# Designing a minibinder against Pectinatus HutD

A tryptophan marks one end of this site on the HutD protein from Pectinatus. From there the surface runs across strands and loops to an isoleucine and a tyrosine. The starting binder, 66 residues long, laid two helices over that surface and reached the tryptophan with its C-terminal loop.

Target sequence, possibly one domain of the protein: MSAKIISAAECPVAEWGGGTTTQLYIWPHNSQYKDRSFKLRLSSATVTTNVSQFTELTGIDRILMSLDNVITLIHNGQETIKLMPFTAHFFDGADKTISYGCCTDFNVMLKHGAYKNAELFTDDSKNFVLETDCDYFIYVVAGKYKIVDGCKELTLCAGKLLHLDGHSASTVISTVESAKIVICKIEW

Starting binder: MRSRSRRDRRDRAERRRRELLRQFEEVFREIEEVERSGNESDAEKYRELQRRAMAIAMMMKLGQFD

Co-folded model of the target and the binder:
Amino acid sequence: MSAKIISAAECPVAEWGGGTTTQLYIWPHNSQYKDRSFKLRLSSATVTTNVSQFTELTGIDRILMSLDNVITLIHNGQETIKLMPFTAHFFDGADKTISYGCCTDFNVMLKHGAYKNAELFTDDSKNFVLETDCDYFIYVVAGKYKIVDGCKELTLCAGKLLHLDGHSASTVISTVESAKIVICKIEW
Amino acid sequence: MRSRSRRDRRDRAERRRRELLRQFEEVFREIEEVERSGNESDAEKYRELQRRAMAIAMMMKLGQFD
Repeated sequence: MSAKIISAAECPVAEWGGGTTTQLYIWPHNSQYKDRSFKLRLSSATVTTNVSQFTELTGIDRILMSLDNVITLIHNGQETIKLMPFTAHFFDGADKTISYGCCTDFNVMLKHGAYKNAELFTDDSKNFVLETDCDYFIYVVAGKYKIVDGCKELTLCAGKLLHLDGHSASTVISTVESAKIVICKIEW
Repeated sequence: MRSRSRRDRRDRAERRRRELLRQFEEVFREIEEVERSGNESDAEKYRELQRRAMAIAMMMKLGQFD
């Protein structure tokens, strides 16, 4: 199992007038958010203002999940979404989007056309199968997450992002201690 | 003078933002009421409320740095 652990506490943080955003992962690693040269970007924001506007990101697909509170999104002045915690919401990055409500969120940004499929979900299964040619990112929201891969053991506390890159053969991960986690699965 | 003038601008901006938030929340309550009623004759009102909420939010000029 090829596993890399990223600590949110060591990641770049941007402060903006209504919150903070932590960039948890960006790929290619030498790409930048500012010029949209990335194919994948993962972030978590703490939103402390009741009304704010998302950046319009032409050519980017987005998946948003609230990690604590219900929020409401309005897209293009035409569509209103009540987003319950731990529910994934897909939308076009080019939309004009506003949000109402404070929360901590998890956000996936993907270059349109650069991937086959992407999923964002929570899971408390005892066994987790890693499919070939997929990347998995597991973010620990709360608690202590402990897993084993045969004889190897990993323990991750809240604020850790585990990146499991694709394998040539399926791998099974067994959960020894459950936590509140969010999983991003990307099929390239 | 400069200090007083700067404080006055900050105070006006804060009052403006609070007023815009109040207006947004009023429009948002109307959106929720239309959603609860489910009355098809309110479809144009619903779209206008959504456009108005968007416009007010954009006037607040608080962009997330995602």

Nothing here was measured, and every structure and effect described is a computed prediction. A script chose the substitutions, and each variant was built on and compared with the best design up to that point, called the reference.

## The loop and helix 1

L62->F was predicted to destabilize the complex severely. In the binder's C-terminal loop, L62 had rested against target G17 and T49 while its backbone hydrogen-bonded to that of target Q53. The variant could not be placed with confidence. A rigid ring may be too bulky for a spot so close to the target's main chain.

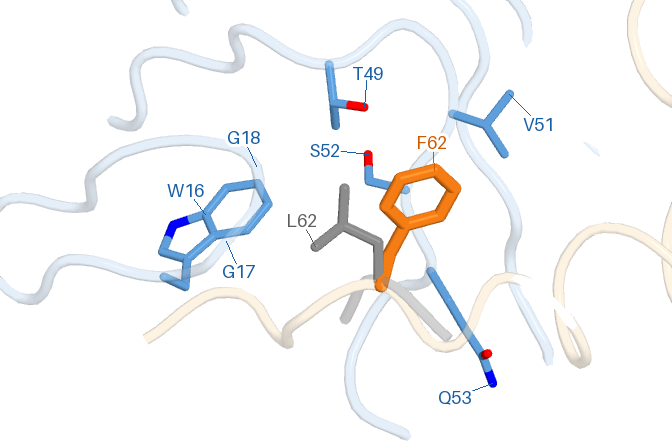
L62->F near target G17, T49 and Q53, with the old side chain in gray, the new one in orange and target residues in blue. In every panel, a dashed line is a polar contact in that particular model; the description keeps to bonds found in a majority of the models.

F28->Q, in helix 1, also brought a large predicted destabilization. The phenylalanine had covered target T72 and Y100, whereas glutamine kept only Y100. A new backbone hydrogen bond between binder R51 and target G77 did not compensate. This patch probably prefers a nonpolar cover to an amide that needs hydrogen-bond partners.

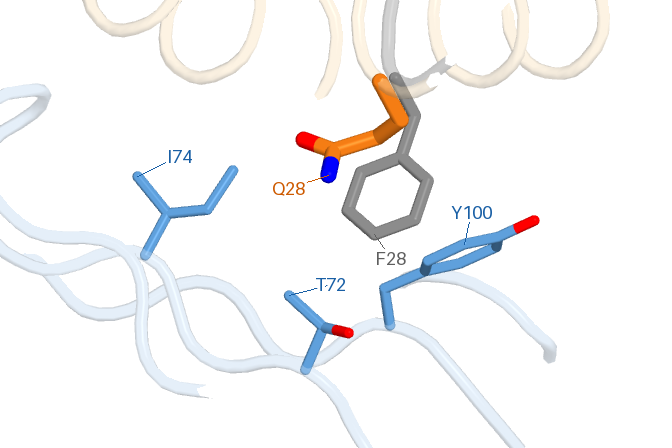
F28->Q beside target T72, I74 and Y100.

With L21->K, the complex was predicted to be less stable. This helix 1 leucine had only grazed target N50 and V51, and lysine made no lasting contact. Binder E25 also lost its hydrogen bond to target Y100. Such small changes explain little, though leucine may have helped shield the edge of the interface.

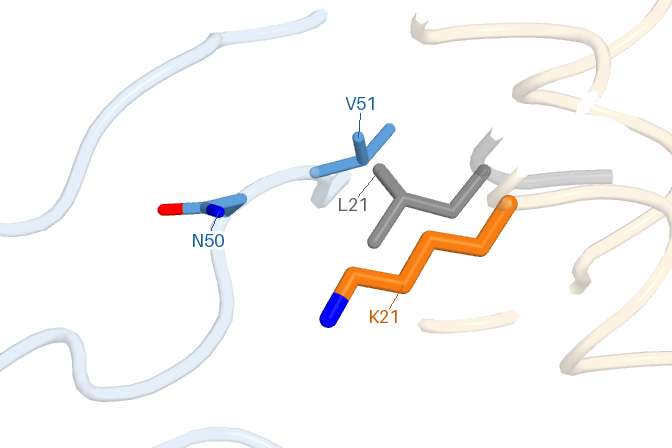
L21->K near target N50 and V51.

## The surface around target V51 and I98

A57->G was predicted to stabilize the complex, and the variant became the reference. Alanine in helix 2 had pressed against target I98. Glycine only brushed V51 and I98, while neighboring binder M58 gained contact with I98. Glycine usually costs a helix some stability, but removing the methyl group may have let this one settle more comfortably on the target.

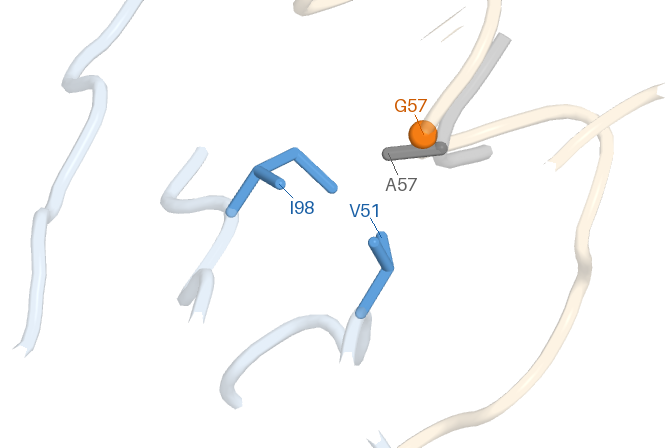
A57->G beside target V51 and I98.

F24->L sharply destabilized the modelled complex. From helix 1, F24 had spanned target V51, I98 and Y100, and with leucine no reliable binding arrangement emerged. Since both side chains are hydrophobic, the ring's breadth and flat shape were probably what mattered.

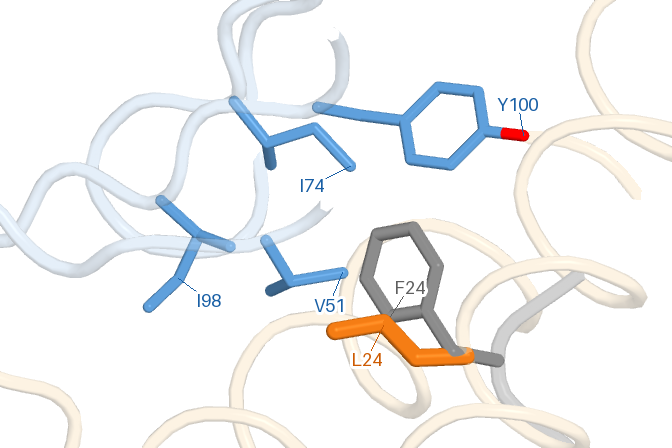
F24->L among target V51, I74, I98 and Y100.

## The loop and helix 2 along target Q53

For L62->A/Q64->Y, the prediction was a much less stable complex. Binder Q64 had lain against target W16, S52 and F54, with a hydrogen bond to S52 and others from its backbone to Q53 and T55. Tyrosine retained only the F54 contact. Alanine at 62 gave up G17, T49 and the backbone bond to Q53, and binder M58 shifted from Q53 and I98 to K96. The loop appeared to have lost its alignment with the target strand, though neither substitution can be blamed alone.

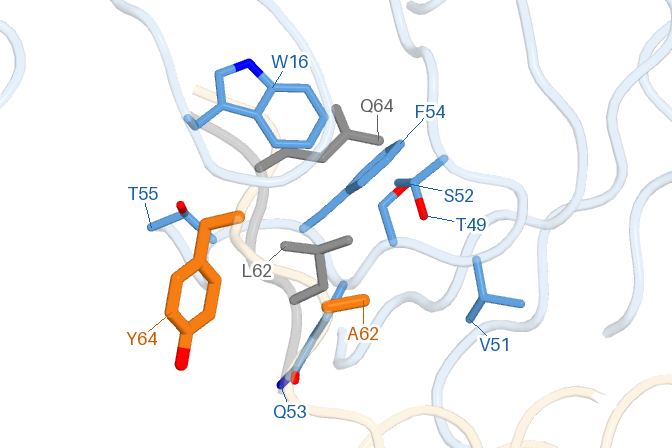
L62->A/Q64->Y near target W16, T49 and the stretch from V51 to T55.

Q50->S/M58->N, both in helix 2, was predicted to be strongly destabilizing. Binder Q50 had lain on target G77 and Q78, hydrogen-bonding to T80 and the Q78 backbone, while M58 covered Q53 and I98. The variant had no dependable placement. Serine may be too short to reach the polar partners and asparagine too polar for I98, but their effects were not separated.

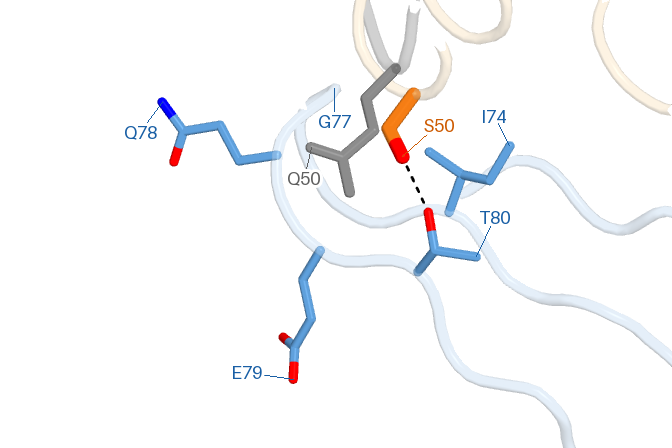
Q50->S beside target G77, Q78 and T80.

M58->L left predicted stability essentially unchanged and was not carried forward. Leucine touched target Q53 and I98 just as methionine had, suggesting that a nonpolar side chain of about this size was sufficient.

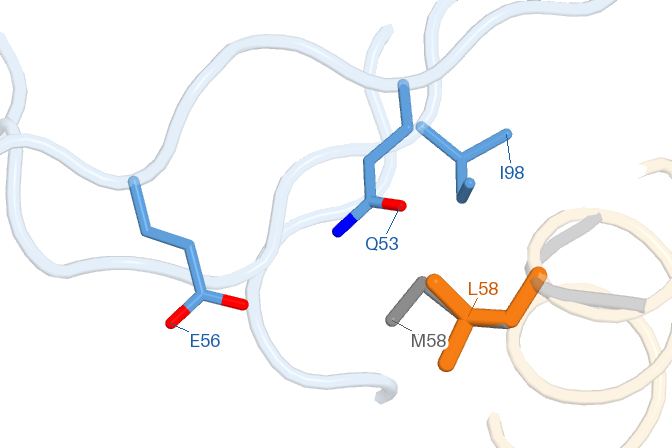
M58->L near target Q53, E56 and I98.

M58->L/Q64->M produced a steep drop in predicted stability. The model could not settle on a position for the binder. Because M58->L had been neutral alone, the likely cause was Q64->M. Methionine has roughly glutamine's length but lacks its amide, so the space beside target W16 and S52 may need a side chain with a polar tip.

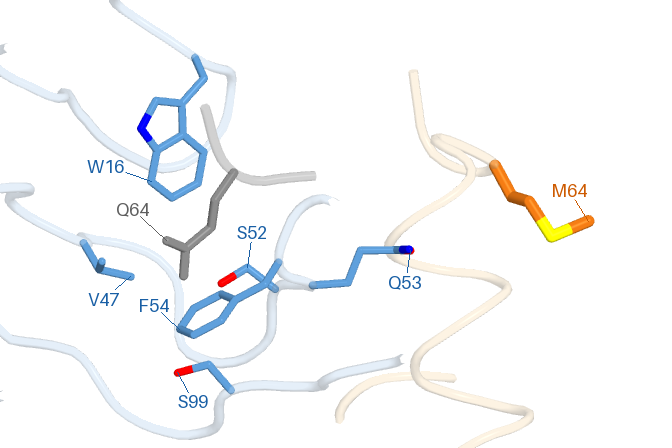
Q64->M near target W16, S52 and F54, with the variant laid onto the earlier design's pose.

## The tail and the patch at target Y100

E35->K/F65->M was predicted to destabilize the complex greatly. Binder F65 had nestled against target A14, W16 and Y33, with a backbone hydrogen bond to T21, while E35 in helix 1 had merely skimmed T80. Neither replacement held a contact. Backbone bonds from binder Q64 to target T55 and from binder D66 to target R41 also disappeared, as did the contact of M58 with I98. The tail seemed to have lifted away, but either the charge reversal or the methionine could have been responsible.

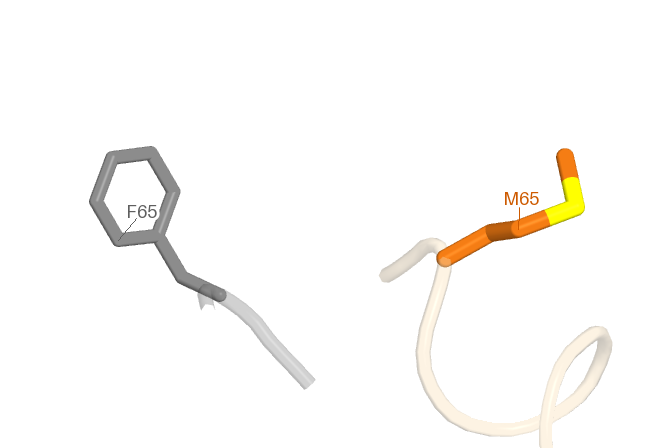
F65->M with the old binder laid onto the new pose, where no target residue is close enough to be drawn.

F24->P/F28->E likewise caused a major loss of predicted stability. It removed both helix 1 rings that had met at target Y100, and no trustworthy arrangement resulted. Proline disrupts helical hydrogen bonding, and glutamate would bring a charge to a largely nonpolar patch. Either could suffice, given the earlier single substitutions at these positions.

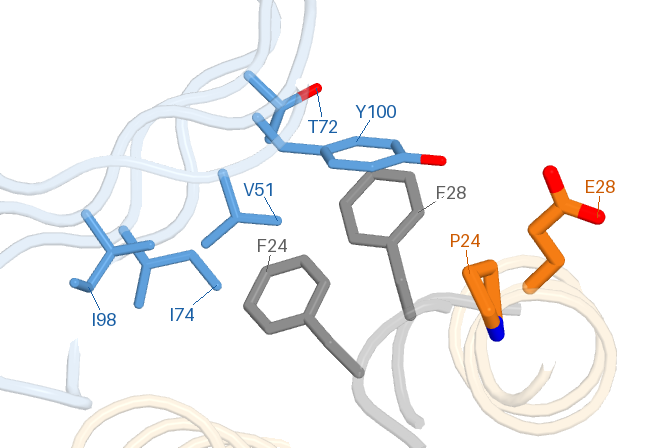
F24->P/F28->E near target V51, T72, I98 and Y100, with the variant laid onto the earlier design's pose.

F28->M/Q64->R stabilized the predicted complex and became the reference, with G57 retained. Methionine kept target T72 and Y100 and added I74, consistent with a need for nonpolar cover. Arginine preserved the contacts with W16, S52 and F54 and the backbone bonds to Q53 and T55. It gave up the hydrogen bond to S52 but formed a salt bridge with target D105, again placing a polar tip in this space.

Elsewhere, binder M58, F65 and D66 gained packing against target K96, T21 and Y33, respectively. D66 left target M109, and binder E25 lost its hydrogen bond to Y100, which was evidently dispensable here. Both substitutions had plausible benefits, and neither was tested alone.

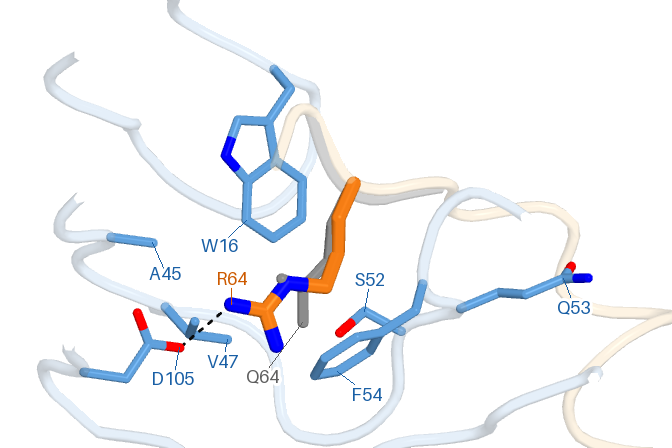
Q64->R among target W16, S52, F54 and D105.

## The rim of the interface and the C-terminal loop

M54->Q made no appreciable difference to predicted stability, so the reference stood. In helix 2, methionine had lain against target I74 through G77, K96 and I98. Glutamine kept a smaller footprint on N76 and G77 but hydrogen-bonded to the backbones of N76, G77 and K96. Polar bonds apparently offset the lost nonpolar packing.

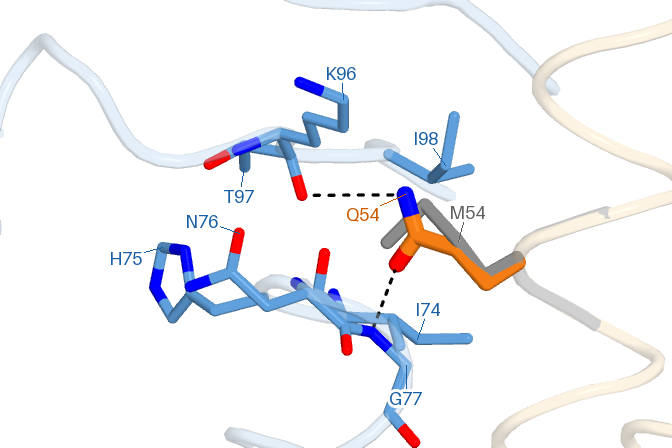
M54->Q beside target I74, N76, G77, K96 and I98.

R17->Y/K61->G was also neutral in the prediction and was not kept. Neither original residue had held a steady contact. Tyrosine in helix 1 hydrogen-bonded to target T49 and the loop glycine grazed Q53, while binder M58 and F65 lost their packing on target K96 and T21. An added hydrogen bond at the rim thus brought no net gain.

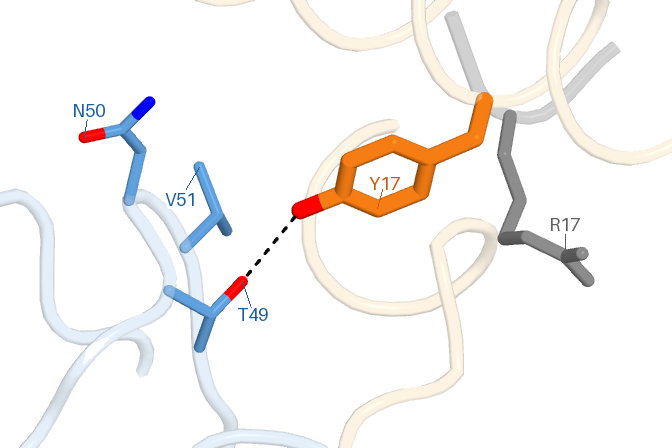
R17->Y near target T49, N50 and V51.

E25->I/G57->S was predicted to destabilize the complex. Binder E25 had leaned on target Y100, which isoleucine scarcely reached. Serine touched I98 and hydrogen-bonded to Q53 through both side chain and backbone, while binder M54 lost target H75. Restoring a side chain at 57 may have crowded the helix, in keeping with glycine's advantage over alanine, but E25->I could also account for the decline.

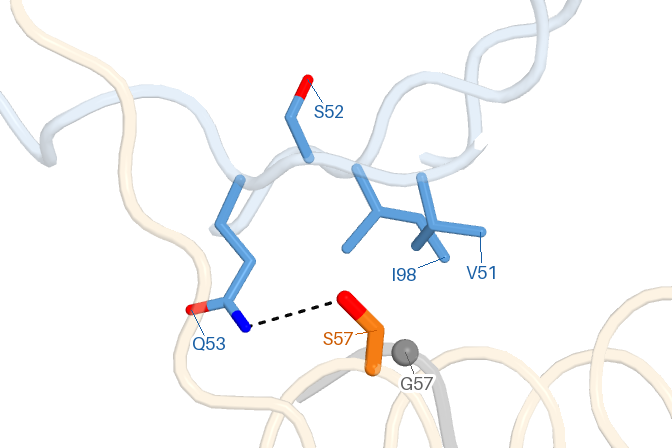
G57->S among target V51, S52, Q53 and I98.

Under R17->Y/G63->V, predicted stability fell substantially. Y17 again bonded to target T49. Binder G63 had lightly touched W16 and Q53, and valine held neither. Binder L62 came off target G17 and T49, and K61 took up a contact with Q53 as M58 lost it. Since R17->Y had been tolerated in another pairing, valine was the likelier cause, perhaps because its branched side chain restricted the loop's backbone.

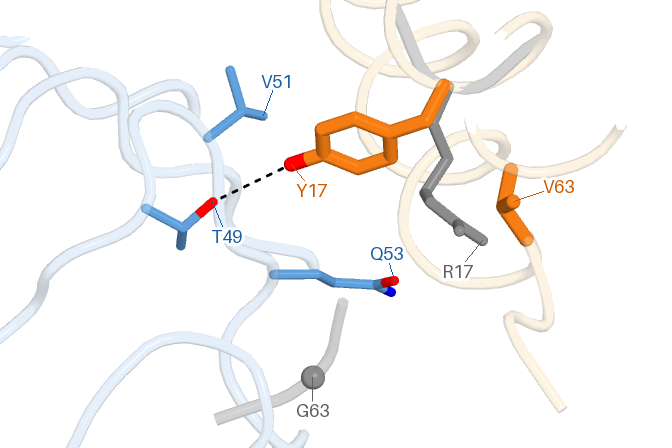
R17->Y/G63->V near target T49, V51 and Q53.

E33->A/F65->G left the modelled complex about as stable as the reference and was not adopted. Binder position 33, in helix 1, had no steady contact in either form. Glycine at 65 only brushed target A14, W16 and T21, and the binder's D66 lost its backbone bond to target Y33 while regaining M109. Binder R64 traded packing on S52 and Q53 for hydrogen bonds to S52 and S99. The ring at 65 was therefore not essential here. R64 may have secured the tail, or the earlier loss with F65->M may have owed more to E35->K.

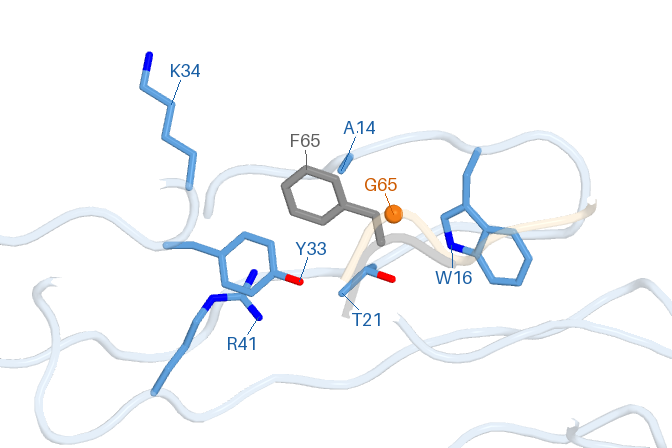
F65->G near target A14, W16, T21 and Y33.

## What the target wants from a binder

The best design carried F28->M/A57->G/Q64->R. Its complex was predicted to be far more stable than the starting one, and its interface was modelled with confidence.

Final binder: MRSRSRRDRRDRAERRRRELLRQFEEVMREIEEVERSGNESDAEKYRELQRRAMAIGMMMKLGRFD

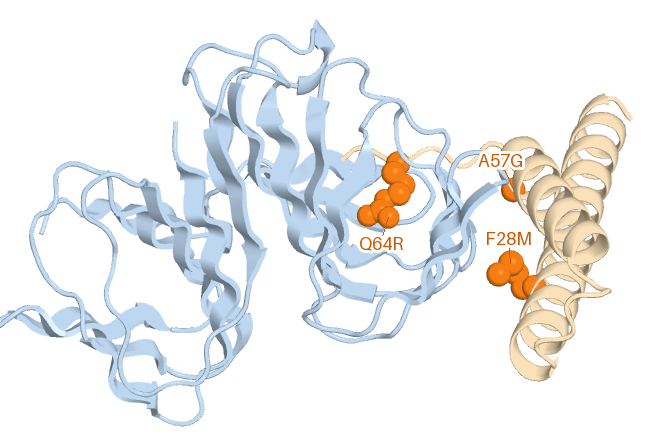
The final complex, with the target in pale blue, the binder in pale orange and side chains that differ from the start as orange spheres.

On the helices, the predictions favor a broad aromatic ring at binder position 24, over target V51, I98 and Y100, and a sizable nonpolar side chain at 28, over T72 and I74. They favor leucine over lysine at 21 and glycine at 57. Position 58 accepted methionine or leucine, and 54 accepted methionine or glutamine. Q50, bonded to target T80, is worth retaining, although it was only changed as part of a pair.

In the loop, the predictions favor leucine at 62, glycine at 63 and a long side chain with a polar tip at 64, where arginine reached target D105. This combination maintained the backbone bonds to target Q53 and T55. Position 65 tolerated loss of its ring in the final background. Binder D66 formed a salt bridge with target R62 but was never varied.

The changes to avoid, on this computed evidence, are a smaller side chain at 24, a polar one at 28 and a ring at 62. Branching at 63 and methionine or tyrosine at 64 were also unfavorable, though only seen in paired substitutions.